Interviewer: The target is a SprT-like domain-containing protein from Arcanobacterium, with this sequence: MNLDDAYRMGRRLMDQHGLAEWTLEFDRAKRRAGATHFAHTKITLSRALTEACPETTVRDTILHEIAHAIVGPRHGHDDVWRRTCVKIGGTGAARLEGAPQIPGAWVGKCPAGHEIQRHRRPTRPMSCATCQPKRFSAEHQFVWRRRLGAADQA

The starting minibinder is: MEDFYGTQAFENLMEWAEEEADDKDIIIEIFLTEDGIVVDFYVLGDSTPFAMYFSEEEFEKKFQ

Designer: Every structure and outcome here reflects a computed view of the interface, with no laboratory measurement behind it.

Interviewer: How does the binder mutant W16F+E18Q+G45N fare?

Designer: W16 and E18 sit in the first helix and G45 in a loop, with unknown contacts because the starting design has no reliable placement on the target. The mutant ranks lower. It cannot be placed reliably either, so no single edit can be blamed.

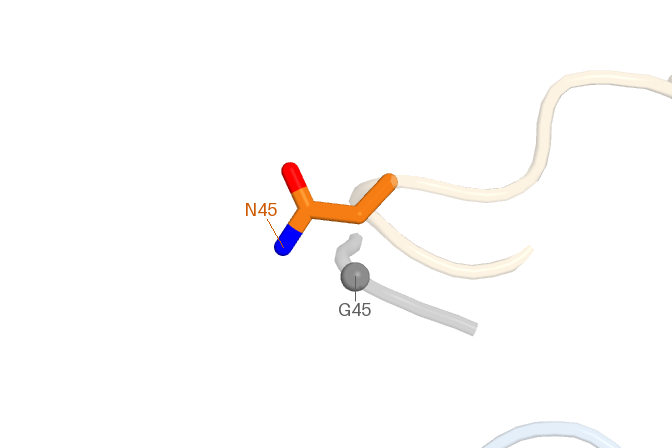
G45N is shown with the old residue gray and the new one orange; target residues, blue in these close-ups, are too distant to appear here. Only one of the repeated predictions is pictured each time, with dashes for its possible hydrogen bonds; the text counts only contacts that most of the models share.

Interviewer: What about E19Y?

Designer: It swaps a first-helix acid, whose partners are unknown, for an aromatic ring. The predicted effect is negative. The docking stays uncertain and offers no explanation.

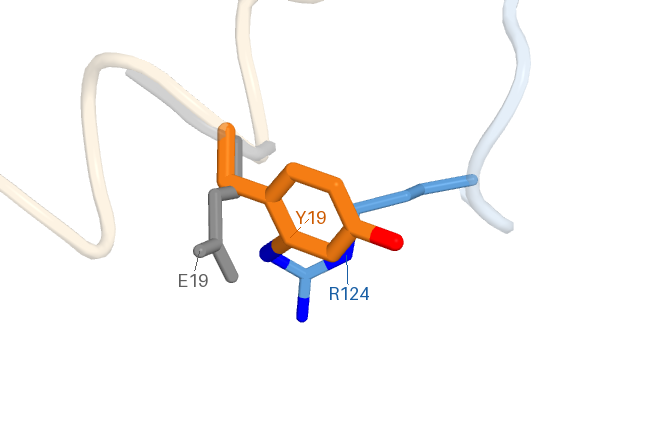
E19Y is shown with target R124.

Interviewer: And P49V?

Designer: This replaces a loop proline with no established contacts, and the result is a predicted loss. Valine may loosen the loop, but there is no dependable complex to support that idea.

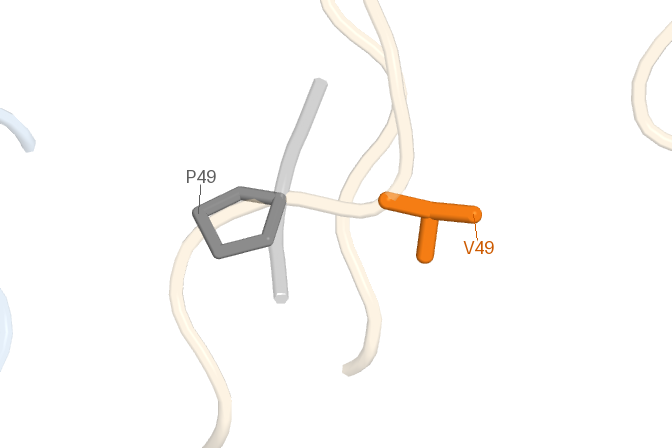
P49V is shown with no target residue in range.

Interviewer: What does E18Q do alone?

Designer: It removes a charge from the first helix, again with no known partner. Predicted affinity is lower. The placement remains unresolved, as does the cause.

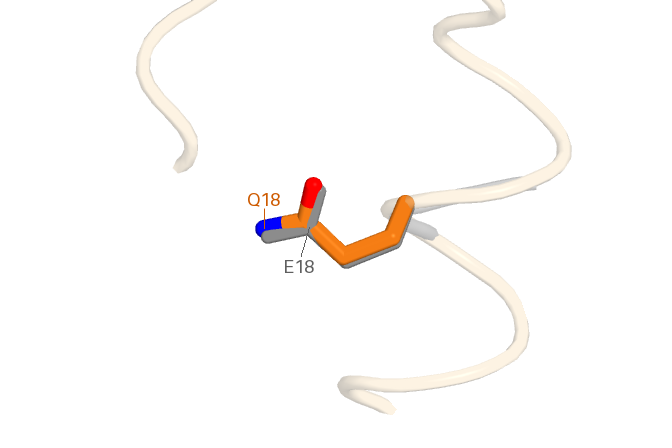
E18Q is shown with no target residue nearby.

Interviewer: What happens with D40L?

Designer: D40 lies on the binder's second strand, its contacts undefined. The mutant ranks far higher and becomes the parent sequence. The binder now has a credible placement, with L40 just grazing target A129. So light a contact hardly explains the gain. More likely it helps to remove a carboxylate, which is costly to shield from water at an interface.

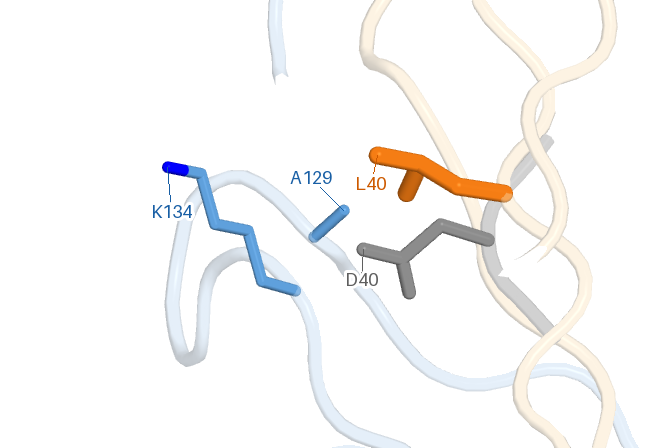
D40L is shown with target A129 and K134.

Interviewer: How does F31K do on that background?

Designer: F31, on the binder's first strand, rests against target A39 and H40. The ranking hardly moves, so the edit is not kept. K31 finds no lasting partner, but the binder's E20 backbone hydrogen bonds to target R120, and its I27 and L44 meet target H68 and H77, respectively. These contacts may offset losing the ring.

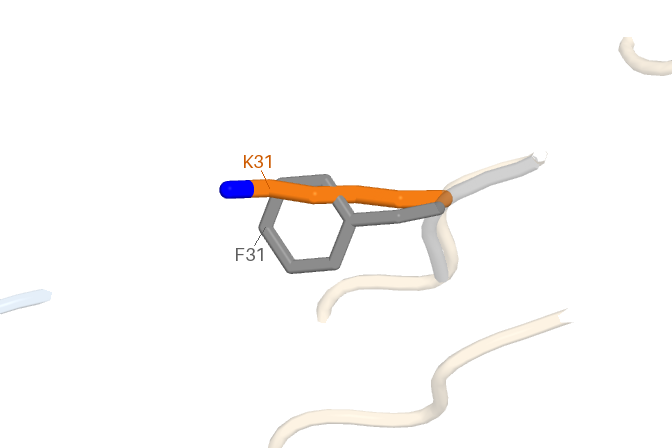
F31K is shown with no target residue close enough to draw.

Interviewer: What about W16Y+A51S+M52K?

Designer: Binder W16 leans on target R124. On the third strand, A51 makes a backbone hydrogen bond with target S127, and M52 lies against target R124 and M126. The predicted loss is large, and the binder no longer docks convincingly. Lysine beside R124 could be repelled, though the three edits cannot be separated here.

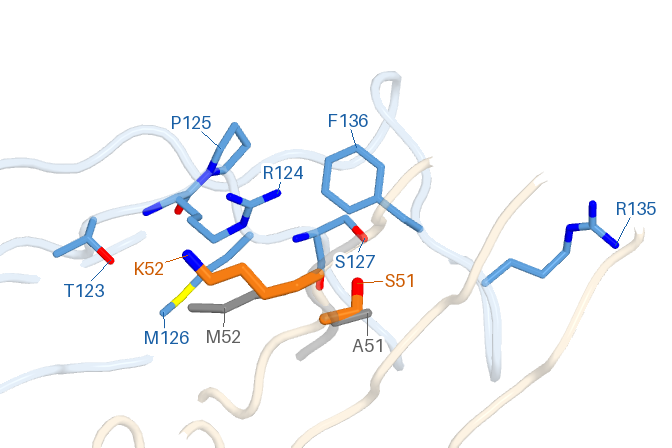
A51S+M52K is shown with target residues including R124, M126 and S127.

Interviewer: And F54P?

Designer: F54, also on the third strand, sits against target R124. Predicted affinity is much lower, and no reliable placement survives. Proline removes both the aromatic surface and a backbone NH, so it probably costs the contact and distorts the strand.

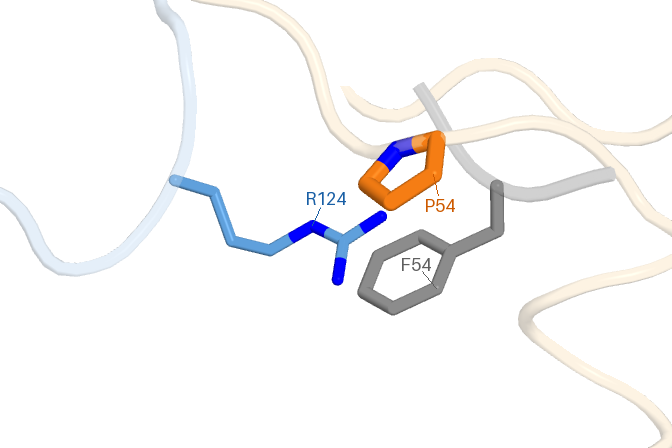
F54P is shown with target R124.

Interviewer: What does A21L do?

Designer: In the first helix, the backbone of A21 hydrogen bonds to target R118. The predicted effect is positive, and A21L joins the parent sequence. The binder shifts, leaving L21 in light contact with target R118 and M126. Binder D46 gains a salt bridge to target R118 and contact with I116, while binder F31 settles against target K134.

In exchange, binder E18 loses its salt bridge to target R32, E20 its backbone bond to target R118, and T48 its contact with target I116. The benefit may come from this rearrangement more than from leucine's own contacts.

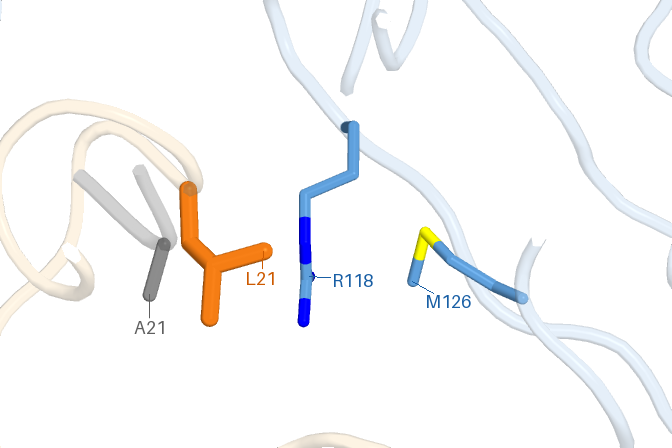
A21L is shown with target R118 and M126.

Interviewer: How about D23A+A51S+K62Y?

Designer: Binder loop residue D23 forms a salt bridge with target R95, A51 pairs with the backbone of target S127, and K62 in the second helix brushes target R124. Predicted affinity is about the same, so the parent sequence stays. The binder shifts, and neither A23 nor Y62 holds a contact. S51 keeps the backbone bond, which needs no side-chain atoms.

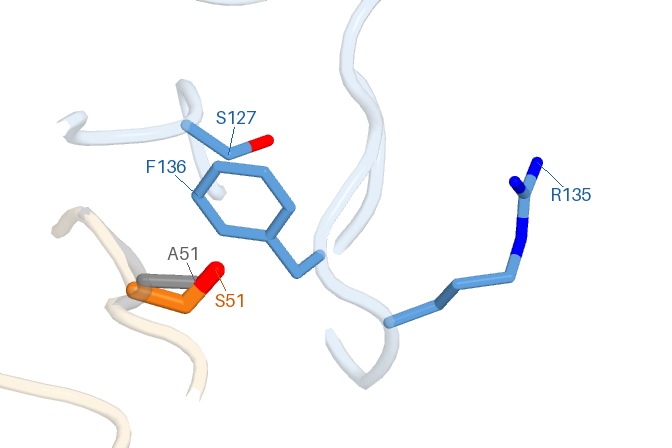
A51S is shown with target S127, R135 and F136.

Interviewer: What does F31K do with A21L present?

Designer: Here F31 lies against target K134. The mutant ranks far lower and has no trustworthy placement. Trading a ring that cushions a lysine for another positive charge plausibly removes packing and adds repulsion in this arrangement.

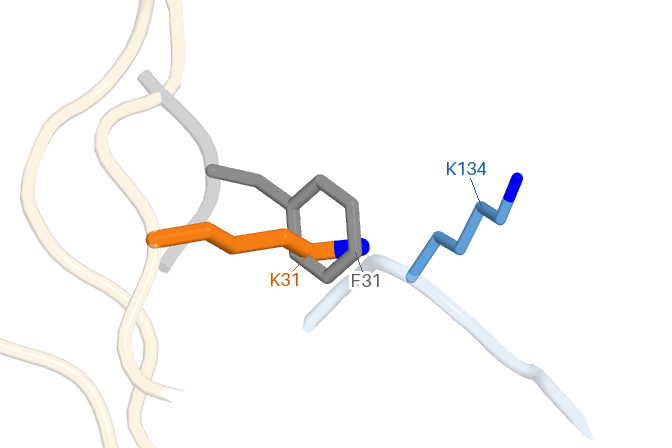
F31K is shown with target K134.

Interviewer: And N12S+D23A+A51S?

Designer: N12, in the first helix, has no persistent partner, while D23 and A51 still engage target R95 and S127. This is a predicted gain, and all three edits enter the parent sequence. S12 and A23 make no stable target contact, and S51 retains the backbone bond. The binder shifts, bringing its F10 onto target H37 and its M14 onto target R32.

The other two edits were neutral alongside K62Y, so either adding N12S or keeping K62 could make the difference, perhaps indirectly.

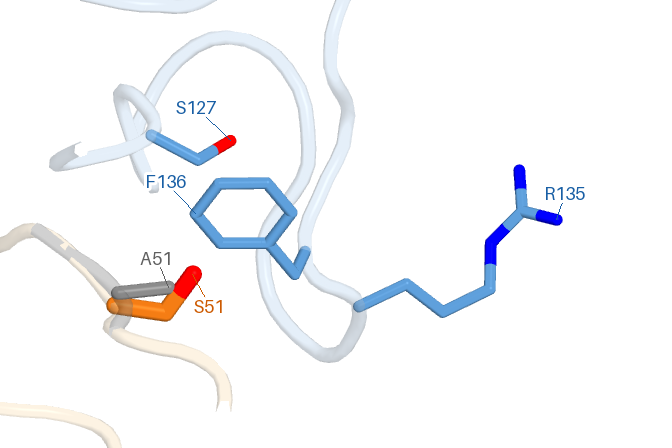
A51S is shown beside target S127, R135 and F136.

Interviewer: How does F31K fare in this parent sequence?

Designer: F31 now only skims target K134. The predicted effect is neutral, and the edit is left out. K31 hydrogen bonds to the backbone of target P133. Across these backgrounds, lysine seems tolerable when new contacts can make up for what the ring provided.

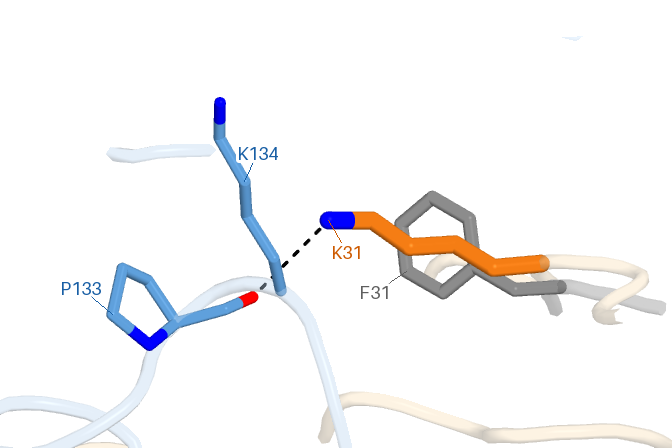
F31K is shown with target P133 and K134.

Interviewer: What about M14L?

Designer: M14, in the first helix, rests on target R32. The mutant ranks about level and is not carried forward. Leucine makes the same contact, suggesting that either nonpolar side chain can cover the arginine.

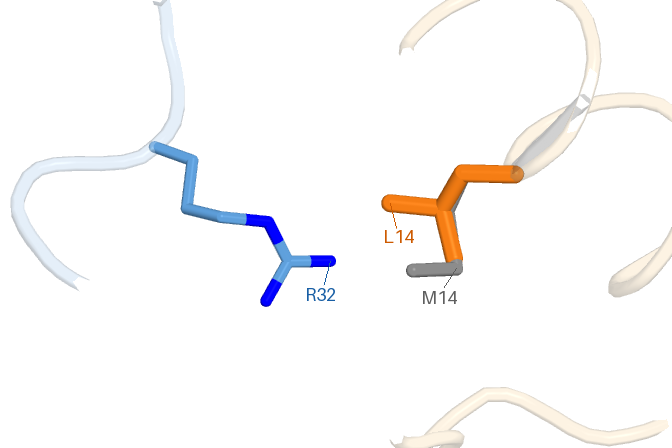
M14L is shown with target R32.

Interviewer: What happens with F10T+G45L+T48R?

Designer: F10 in the first helix contacts target H37, and loop residue G45 grazes target Q101. T48, in the same loop, nestles against target C128 and F142 and hydrogen bonds to the backbone and side chain of target T130. The predicted effect is strongly negative, and the docking becomes uncertain. Arginine probably fits poorly in threonine's snug polar site, but losing the ring or the flexible glycine could also contribute.

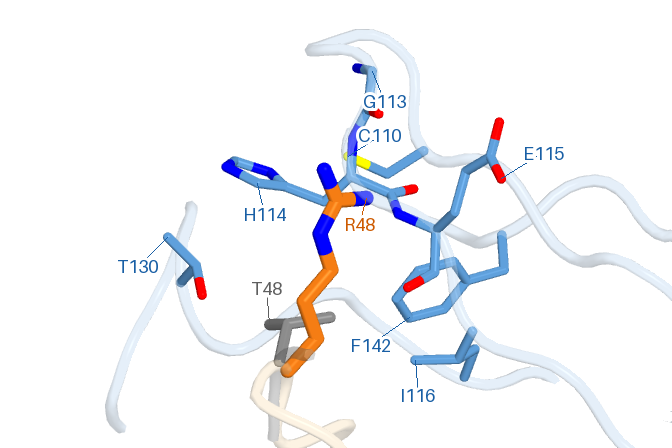
T48R is shown with target residues including I116, T130 and F142.

Interviewer: And M52T?

Designer: M52 spans target R124 and M126. Predicted affinity is lower, so methionine stays. T52 still touches M126, and hydrogen bonds to R124 and the backbone of target P125. Binder D46 also gains a bond to the backbone of target Q117, and binder F50 meets target F142. These additions apparently fail to replace methionine's long nonpolar surface, a reading that also fits the mutant containing M52K.

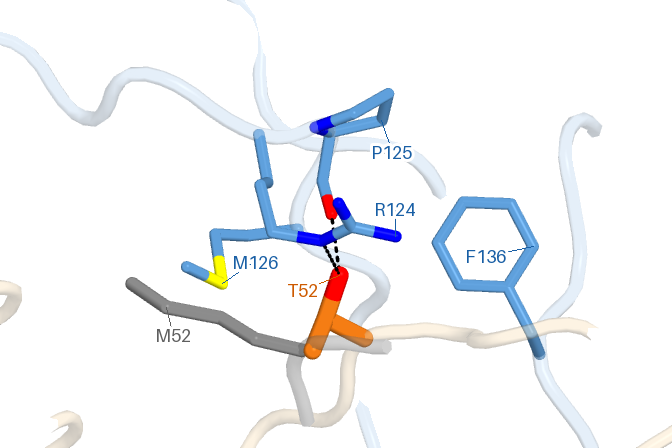
M52T is shown with target R124, P125, M126 and F136.

Interviewer: What does D3E do?

Designer: D3, in a loop near the binder's N terminus, lightly touches target A39. The ranking is essentially unchanged, and the edit is not adopted. E3 has no regular partner, and binder F10 and M14 lose their contacts with target H37 and R32, which suggests those contacts are dispensable.

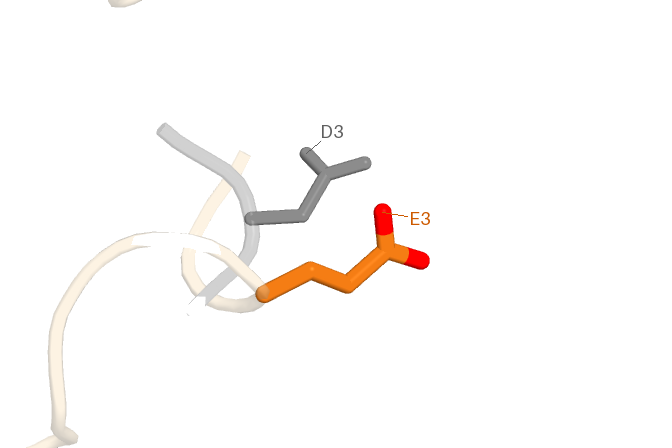
D3E is shown with no target residue within reach.

Interviewer: Which design is best overall?

Designer: The one carrying N12S+A21L+D23A+D40L+A51S ranks far higher than the start and has a confidently predicted interface. Its sequence is: MEDFYGTQAFESLMEWAEEELDAKDIIIEIFLTEDGIVVLFYVLGDSTPFSMYFSEEEFEKKFQ

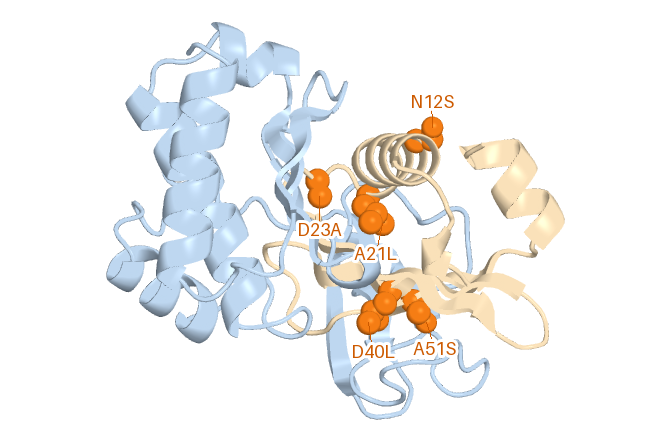
The whole complex is shown with the target pale blue, the binder pale orange and the side chains that differ from the start as orange spheres.

Interviewer: What does this target want from a binder?

Designer: The predictions favor a loop and strand, binder positions 48 to 54, running along target residues 124 to 130. The backbones of binder P49, S51 and Y53 hydrogen bond to target A129, S127 and R124, respectively. Position 48 suits a small hydroxyl-bearing threonine, 51 accepts alanine or serine, and 52 prefers a long nonpolar side chain. Target R124 is surrounded by binder W16, M52 and F54, with E58 supplying a salt bridge.

Beyond that stretch, binder acids D46 and D25 pair with target R118 and R95, and the binder's nonpolar I27 and L44 cover target H68 and H77. Leucine is favored at binder position 21 and especially at 40, despite little direct contact.

The predictions argue against aspartate at 40, proline at 54 and threonine at 52. Positive charges at 48 and 52 are suspect, though seen only in combined edits, and lysine at 31 is neutral or very costly depending on how the binder sits.